Engineer: The target is the mRNA interferase RelE/StbE from Thermodesulfobacteriota.

Target sequence: MAYKIKYTPATLKQLSKLDKPIAKKIMDYMDDRAEHPTGAGKALKGNLKGHWRHRVGNYRVISFIDDDVLTVLVVRIGHRKNVYHK

Starting antibody Fv, with heavy (HC) and light (LC) chains each numbered sequentially: VH: EVKLEESGGGLVQPGGSMKLSCVASGFDFDIYQINWVRQSPEKGLEWVAEIANIHDRIVTYYAESVKGRFTISSDKSKRSVYLQMNNLRAEDTGIYFCSLLLGDYDYWGQGTLVTVSS VL: QAVVTQESALTTSPGETVTLTCRSSTGAVLEDNDANWVQEKPDHLFTGLIGGTSDRVPGVPARFSGSLIGDKAALTITGAQTDDEAIYFCALLGRLEIVFGGGTKLTVL

This is the structural model for those sequences.
Amino acid sequence: MAYKIKYTPATLKQLSKLDKPIAKKIMDYMDDRAEHPTGAGKALKGNLKGHWRHRVGNYRVISFIDDDVLTVLVVRIGHRKNVYHK
Amino acid sequence: EVKLEESGGGLVQPGGSMKLSCVASGFDFDIYQINWVRQSPEKGLEWVAEIANIHDRIVTYYAESVKGRFTISSDKSKRSVYLQMNNLRAEDTGIYFCSLLLGDYDYWGQGTLVTVSS
Amino acid sequence: QAVVTQESALTTSPGETVTLTCRSSTGAVLEDNDANWVQEKPDHLFTGLIGGTSDRVPGVPARFSGSLIGDKAALTITGAQTDDEAIYFCALLGRLEIVFGGGTKLTVL
Repeated sequence: MAYKIKYTPATLKQLSKLDKPIAKKIMDYMDDRAEHPTGAGKALKGNLKGHWRHRVGNYRVISFIDDDVLTVLVVRIGHRKNVYHK
Repeated sequence: EVKLEESGGGLVQPGGSMKLSCVASGFDFDIYQINWVRQSPEKGLEWVAEIANIHDRIVTYYAESVKGRFTISSDKSKRSVYLQMNNLRAEDTGIYFCSLLLGDYDYWGQGTLVTVSS
Repeated sequence: QAVVTQESALTTSPGETVTLTCRSSTGAVLEDNDANWVQEKPDHLFTGLIGGTSDRVPGVPARFSGSLIGDKAALTITGAQTDDEAIYFCALLGRLEIVFGGGTKLTVL
């Protein structure tokens, strides 16, 4: 069962600021989440419960997976050391 | 110099259709987030739709009030974004702006008036 | 559905510092809400001022600054000028939508 991959407007802005190879790598990785929504990602806890962290190079991608509407929503993209802080 | 120019507005009857155009210049048209925003006295500013291009990946979103009736699109060779509006209603009346809202260049066009009236 | 709330009107004087705020009905305004500030002058002349909460649009005077203050987004005008009399809108990003506030009319006397 395939999930739809969506990006918040804020994460589209983050992607637009990355070098083309990196942005493409992140978006290609997330496309694969359509059939494997969690992938090799890690479920997050605390204030990020219900969210998953994915690793793409030196970047971390935070998604929210909504099984009710079969959607993986990318909510944050950041460099590994500061992706968890708001 | 970043510049956005809207066109295509006018008078249309309820149930009719209209296509707005936004011609863009002064930035890289391989990367953008362009939004249609409308203004009316009754509702103030209202976001309508977004089209983003991230290195040839096109992503679109719509306000709930226009889903199924409006289609946002782009033509890279003409550096243009379009808003196809179908099944227009009186509440769609307003001044329609294209904008780089949310981008690094938060620039706005001059607007084009859409009047939906019998 | 989020409601974005701004002061309906504020009055300041030339040379004074004034702060406009932007609140979300769904909770604290965060960096992920990517607060945007837009100025409207007659006749429907919109000029973007701030994006990404604090990033000044190129060409916007340095007296305009954006920040998060407590649980709100804020636009601060340091040393207001008479030409700053306008309506100021904020916009906040939701997950799949953008929501505008009702606007703040700033009067500079």

Analyst: All structures and changes in binding here are predictions, not measurements.

Engineer: The first round is HC I54T + LC D55Q + LC L96Y. HC Ile54 packs on target Ser16 and Met27, LC Leu96 on target Lys6 and Leu73, and LC Asp55 has no steady contact. What happens?

Analyst: The calculation strongly disfavors it and yields no reliable pose. Polar threonine and bulky tyrosine may suit these aliphatic positions poorly, but their effects cannot be separated.

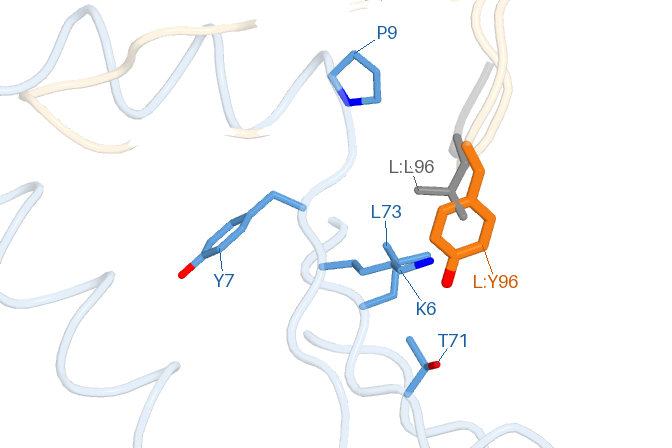
LC L96Y near target Lys6 and Leu73, with the old side chain gray, the new one orange and target residues blue. These views use one predicted model apiece and draw its polar contacts as dashes; only those that persist from model to model count as bonds in the text.

Engineer: Next is HC A52P + LC D32S + LC D34L. HC Ala52 grazes target Leu12, while LC Asp32 and Asp34 form salt bridges with target Lys86 and Lys13, respectively.

Analyst: This is predicted to impair binding severely, leaving the pose uncertain. Lost charge pairing could contribute, as could proline constraining CDR-H2.

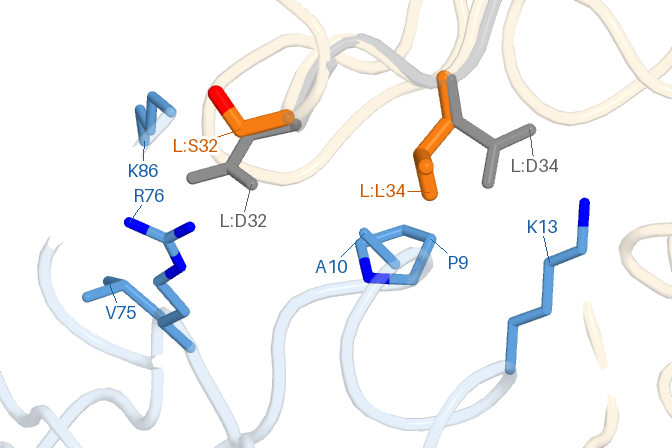
LC D32S + LC D34L, overlaid on the earlier pose, near target Lys13 and Lys86.

Engineer: What about HC Q33E + LC G51Q? HC Gln33 hydrogen-bonds to the target backbone at Pro9 and Lys13 and packs on Leu12 and Lys13. LC Gly51 brushes target Lys13.

Analyst: The pair is disfavored by the calculation. HC Glu33 keeps only the bond to Lys13, LC Gln51 adds little, and LC Asp32 loses target Lys86. Glutamate lacks glutamine's amide donor, which may explain the lost bond to Pro9.

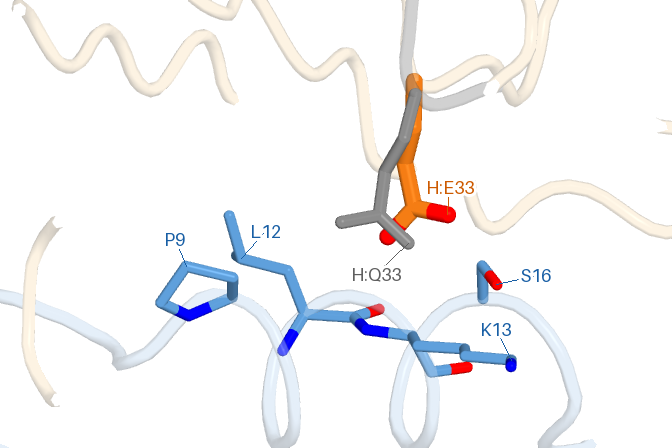
HC Q33E beside target Pro9, Leu12 and Lys13.

Engineer: Now HC R57N + HC L102Q + LC G51L. HC Arg57 lies on target Met27 and pairs with Asp28 and Asp31. HC Leu102's backbone hydrogen-bonds to target Lys13, which LC Gly51 skims.

Analyst: The set is heavily disfavored, with no dependable pose. Asparagine is short and neutral, so it probably cannot replace arginine against those acids.

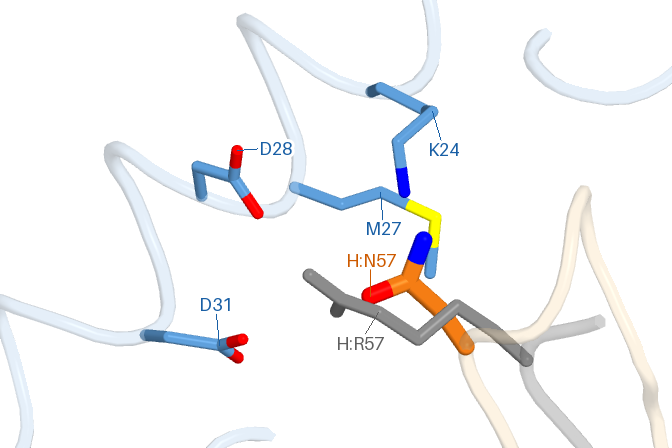
HC R57N near target Met27, Asp28 and Asp31.

Engineer: And HC R57L + LC D32A + LC L93F? Besides the salt bridges of HC Arg57 and LC Asp32, this involves LC Leu93, which rests on target Pro9 and Ala10.

Analyst: It is predicted to impair binding greatly, and the placement is unresolved. Leucine might suit target Met27, but neither it nor alanine can form a salt bridge.

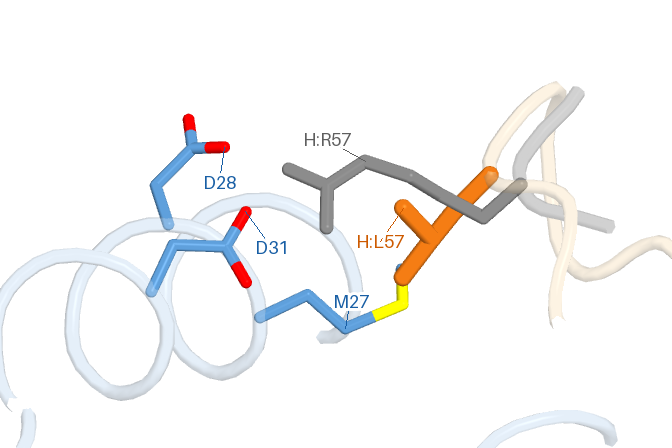
HC R57L near target Met27, Asp28 and Asp31.

Engineer: Then comes HC R57D + LC L30P + LC D34E. HC Arg57 pairs with the target's aspartates, LC Asp34 with its Lys13, and LC Leu30 has no stable contact.

Analyst: The calculation disfavors this sharply and settles on no pose. An aspartate facing target Asp28 and Asp31 would be expected to repel them, though the CDR-L1 mutations may also matter.

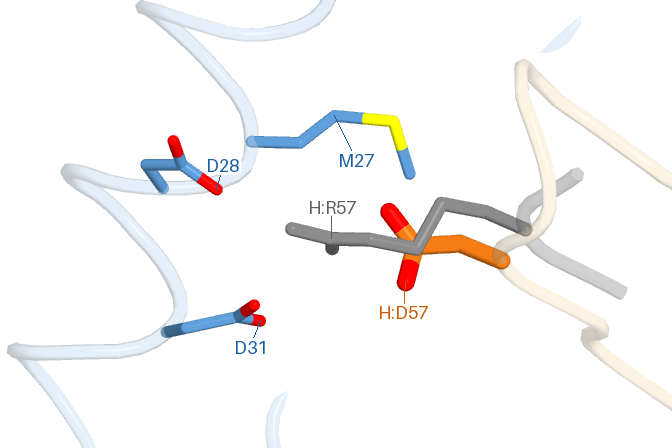
HC R57D near target Asp28 and Asp31.

Engineer: How does HC I54L + HC R57Y + LC L96P fare? Both original HC residues touch target Met27, and LC Leu96 touches target Lys6 and Leu73.

Analyst: It is strongly disfavored, again without a trustworthy structure. Tyrosine lacks arginine's charge, and proline may distort CDR-L3.

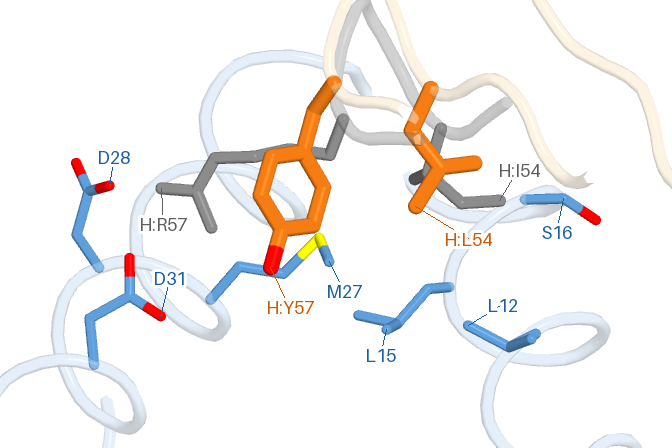
HC I54L + HC R57Y, overlaid on the earlier pose, near target Ser16, Met27 and Asp31.

Engineer: Consider HC I54L + HC L102F + HC G103Y. HC Ile54 meets target Ser16 and Met27. In CDR-H3, Leu102 bonds to target Lys13 through its backbone, and Gly103 only grazes that lysine.

Analyst: These are predicted to impair binding badly, and no convincing pose emerges. Adjacent aromatic rings could crowd the loop, particularly where glycine allowed flexibility.

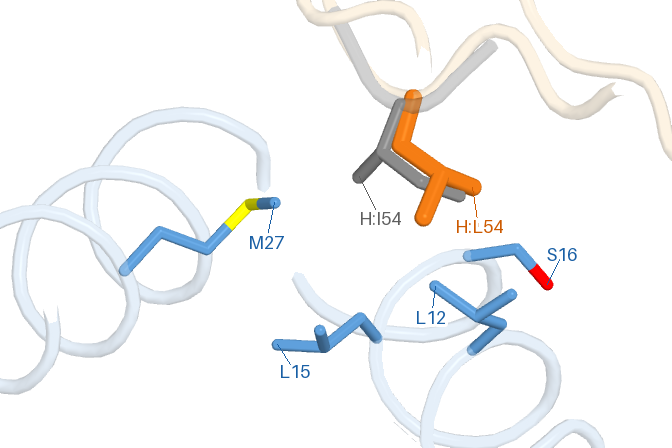
HC I54L near target Leu12, Leu15, Ser16 and Met27.

Engineer: Next, HC Q33E + HC I54W + HC L102D. HC Gln33 and Leu102 both hydrogen-bond with target Lys13, and HC Ile54 packs on target Ser16 and Met27.

Analyst: The calculation weighs heavily against it, leaving the pose undetermined. Tryptophan may be too large here, and Q33E has already appeared in a disfavored pair.

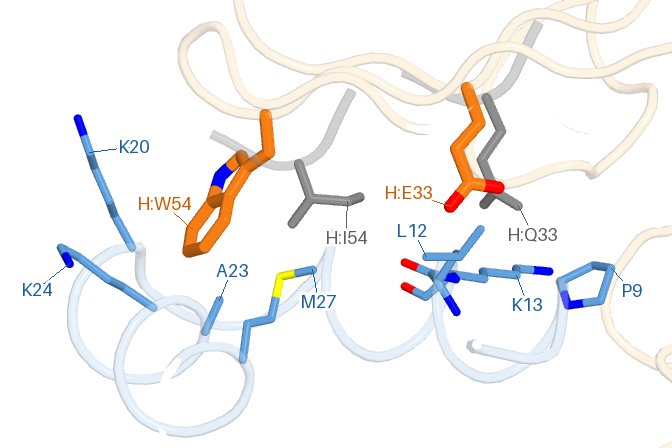
HC I54W + HC Q33E, overlaid on the earlier pose, near target Leu12, Lys13 and Met27.

Engineer: What of HC R57I + LC D34A + LC G52R? HC Arg57 pairs with target Asp28 and Asp31, and LC Asp34 with target Lys13, which LC Gly52 brushes.

Analyst: A large impairment of binding is predicted, with no credible pose. Salt-bridging side chains go, and the new arginine may repel Lys13. Every replacement of HC Arg57 has fared poorly, though always alongside other mutations.

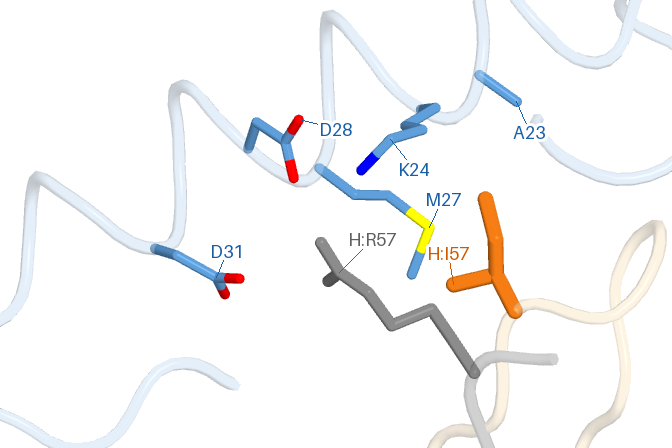
HC R57I near target Met27, Asp28 and Asp31.

Engineer: Still from the starting design, take HC I31N + LC L96E. HC Ile31 packs on target Ser16, and LC Leu96 on target Lys6 and Leu73.

Analyst: This is predicted to improve binding and becomes the best design so far. HC Asn31 adds a hydrogen bond to Ser16's backbone, and LC Glu96 trades Leu73 for a salt bridge with Lys6. HC His55 gains bonds to the target backbone at Leu15 and Leu18. These polar pairings plausibly outweigh the losses, including HC Ile54's contact with target Met27 and HC Arg57's bridge to target Asp28.

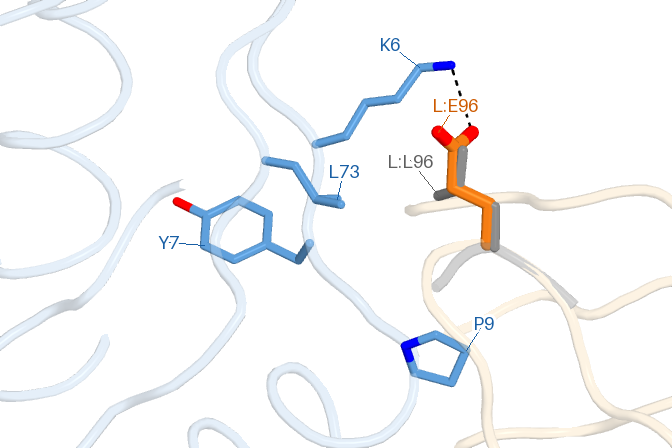
LC L96E near target Lys6 and Leu73.

Engineer: On that base comes HC L101Y + LC D32L + LC R95S. HC Leu101 has no steady contact, and LC Asp32 now pairs with target Arg76. LC Arg95 hydrogen-bonds to target His51 and packs on Leu73.

Analyst: The calculation favors it, so all three carry forward. HC Tyr101 packs on target Lys13, as do LC Asp34 and Leu93, while LC Leu32 and Ser95 touch the target only lightly. Better packing around that lysine may repay the lost polar contacts, though no mutation can take sole credit.

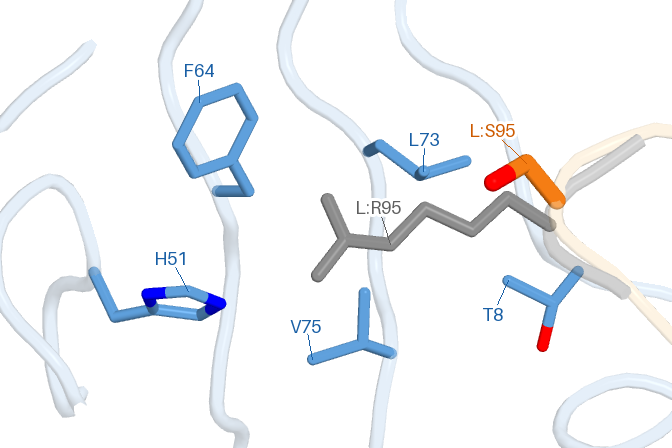
LC R95S near target Thr8, His51 and Leu73.

Engineer: Now HC Y101F + LC E31L + LC L93Y. HC Tyr101 touches target Lys13, LC Glu31 target Lys86, and LC Leu93 target Pro9, Ala10 and Lys13.

Analyst: That combination is predicted to impair binding. The pose shifts, with LC Tyr93 bonding to the backbone of target Tyr7 and packing around it, while HC Phe101 and LC Leu31 have no stable contact. The larger ring at LC 93 may pull the binder off Lys13, or the missing HC 101 hydroxyl may matter.

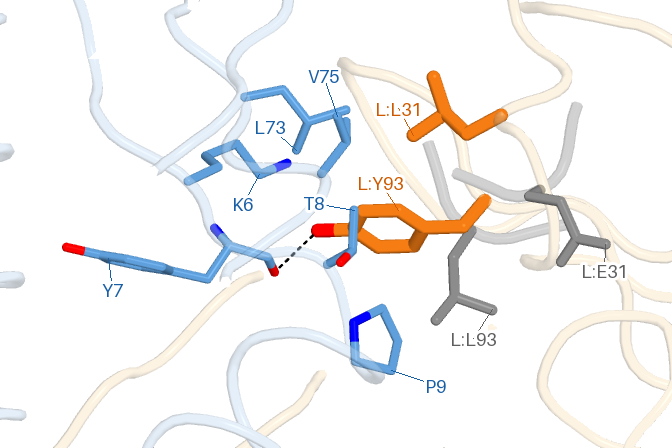
LC L93Y + LC E31L, with the old binder overlaid on the new pose, near target Tyr7, Thr8, Pro9 and Leu73.

Engineer: What about HC I54V + HC D106L + LC N33M? HC Ile54 now packs on target Leu12, Leu15 and Ser16, and the other two have no steady contact.

Analyst: It is favored by the calculation and becomes the best design so far. HC Val54 keeps both leucines but releases Ser16, which HC His55 now packs on and bonds to, while HC Asn31 loses its hydrogen bond. HC Leu106 and LC Met33 still make no steady contact. Valine may make room for the histidine, but similar changes around Ser16 accompany the previous, disfavored round, so contacts do not fully explain the gain.

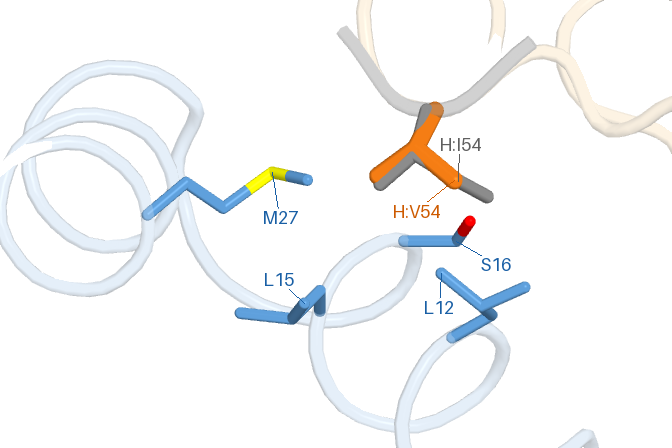
HC I54V near target Leu12, Leu15 and Ser16.

Engineer: Next is HC N31K + HC N53D + LC E96H. HC Asn31 packs on target Ser16, HC Asn53 grazes it, and LC Glu96 pairs with target Lys6.

Analyst: The calculation strongly disfavors this. LC His96 packs on target Lys6 and Leu73 without a salt bridge, HC Lys31 only skims Ser16, and HC Asp53 loses touch. Losing the charge pair and loosening the hold on Ser16 probably both contribute.

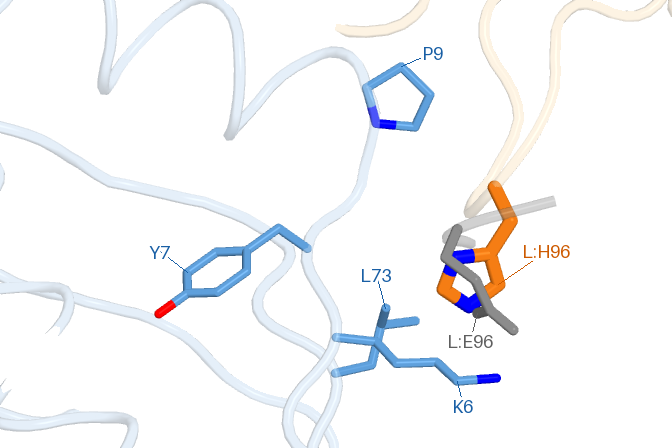
LC E96H near target Lys6 and Leu73.

Engineer: And HC V54I + HC Y101L + LC S95L? HC Val54 rests on target Leu12 and Leu15, and HC Tyr101 now covers target Pro9, Ala10 and Lys13. LC Ser95 lightly touches target Tyr7, Thr8, Pro9 and Leu73.

Analyst: It is predicted to impair binding, despite added salt bridges to target Lys13 and Lys17. HC Ile54 reaches target Ser16 and Met27, but HC His55 loses Ser16, HC Leu101 keeps only Lys13, and LC Leu95 makes just glancing contact. Tyrosine's broad coverage seems hard to replace.

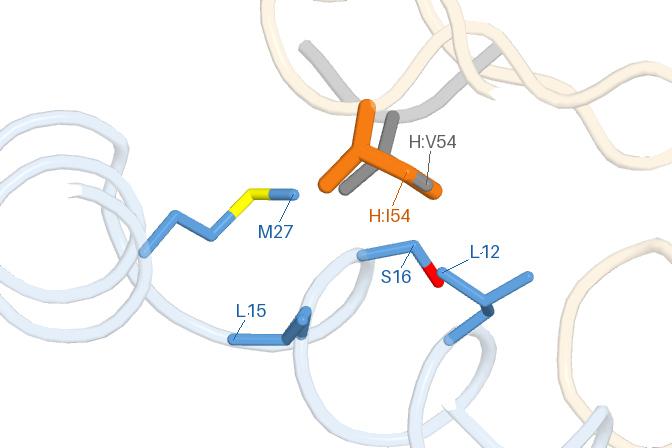
HC V54I near target Leu12, Leu15, Ser16 and Met27.

Engineer: What about HC V54I + LC S95E? Again, HC Val54 packs on target Leu12 and Leu15, and LC Ser95 brushes the target around Thr8.

Analyst: This pair is heavily disfavored. HC Ile54 adds target Ser16, LC Glu95 finds no charge partner, HC Tyr101 loses target Ala10, and HC Lys67 sits near the like-charged target Lys4. An unpaired acid at the interface may be costly, but these modest changes leave the size of the drop unexplained.

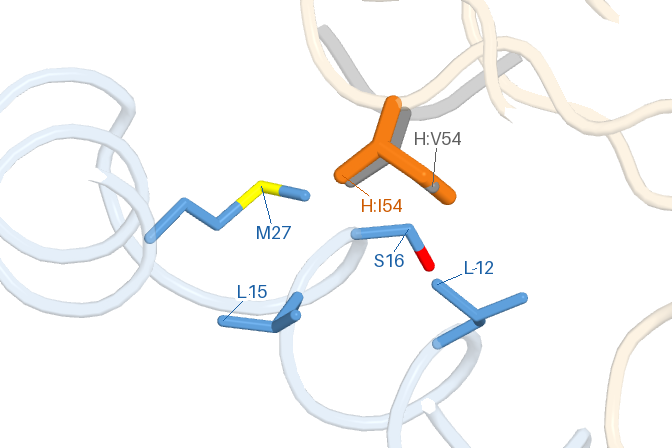
HC V54I near target Leu12, Leu15 and Ser16.

Engineer: Take HC H55D + LC L32P + LC G94L. HC His55 bonds to the target backbone at Leu15, Ser16 and Leu18 and packs on Ser16 and Lys20. LC Leu32 grazes target Arg76, and LC Gly94 target Thr8, Leu73 and Val75.

Analyst: These are predicted to impair binding severely, with no reliable pose. Aspartate cannot donate hydrogen bonds to backbone carbonyls as histidine can, and the LC mutations may strain their loops.

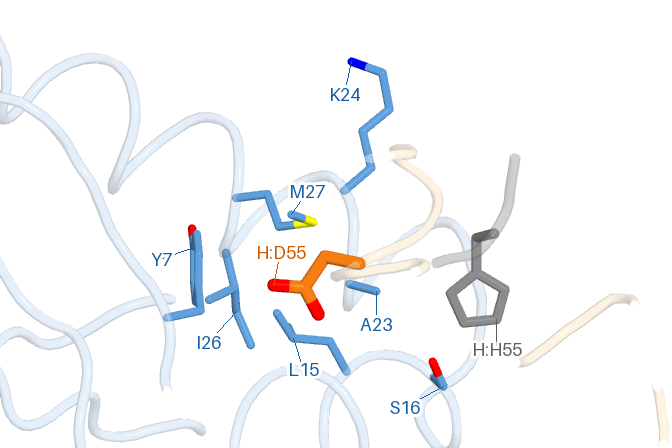
HC H55D, overlaid on the earlier pose, near target Leu15, Ser16 and Ala23.

Engineer: Which design is best overall?

Analyst: The one carrying HC I31N + I54V + L101Y + D106L and LC D32L + N33M + R95S + L96E. The calculation strongly favors it over the start and is confident in its interface.

Final sequences: VH: EVKLEESGGGLVQPGGSMKLSCVASGFDFDNYQINWVRQSPEKGLEWVAEIANVHDRIVTYYAESVKGRFTISSDKSKRSVYLQMNNLRAEDTGIYFCSLYLGDYLYWGQGTLVTVSS VL: QAVVTQESALTTSPGETVTLTCRSSTGAVLELMDANWVQEKPDHLFTGLIGGTSDRVPGVPARFSGSLIGDKAALTITGAQTDDEAIYFCALLGSEEIVFGGGTKLTVL

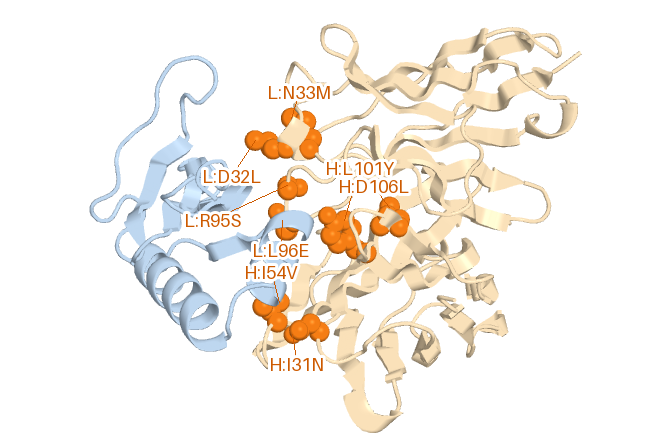
The final complex, with the target pale blue, the binder pale orange and side chains that differ from the start as orange spheres.

Engineer: So what does this target want from a binder?

Analyst: Along the target helix from Pro9 to Ser16, the predictions favor a broad tyrosine at HC 101, compact valine at HC 54, leucine at LC 93 and neutral amides at HC 31 and 33. Hydrogen bonds to the target backbone come from HC Gln33, His55 and Tyr61. Charges are complementary, with LC Glu96 at target Lys6, HC Asp104 at target Lys13, HC Asp56 at target Lys20 and HC Arg57 at target Asp31.

They favor a small serine at LC 95, and disfavor designs that replace HC Arg57, put acids at HC 33, HC 55 or LC 95, enlarge HC 54 or LC 93, or add prolines to these loops. Since every round combines mutations, each single-position preference remains an inference.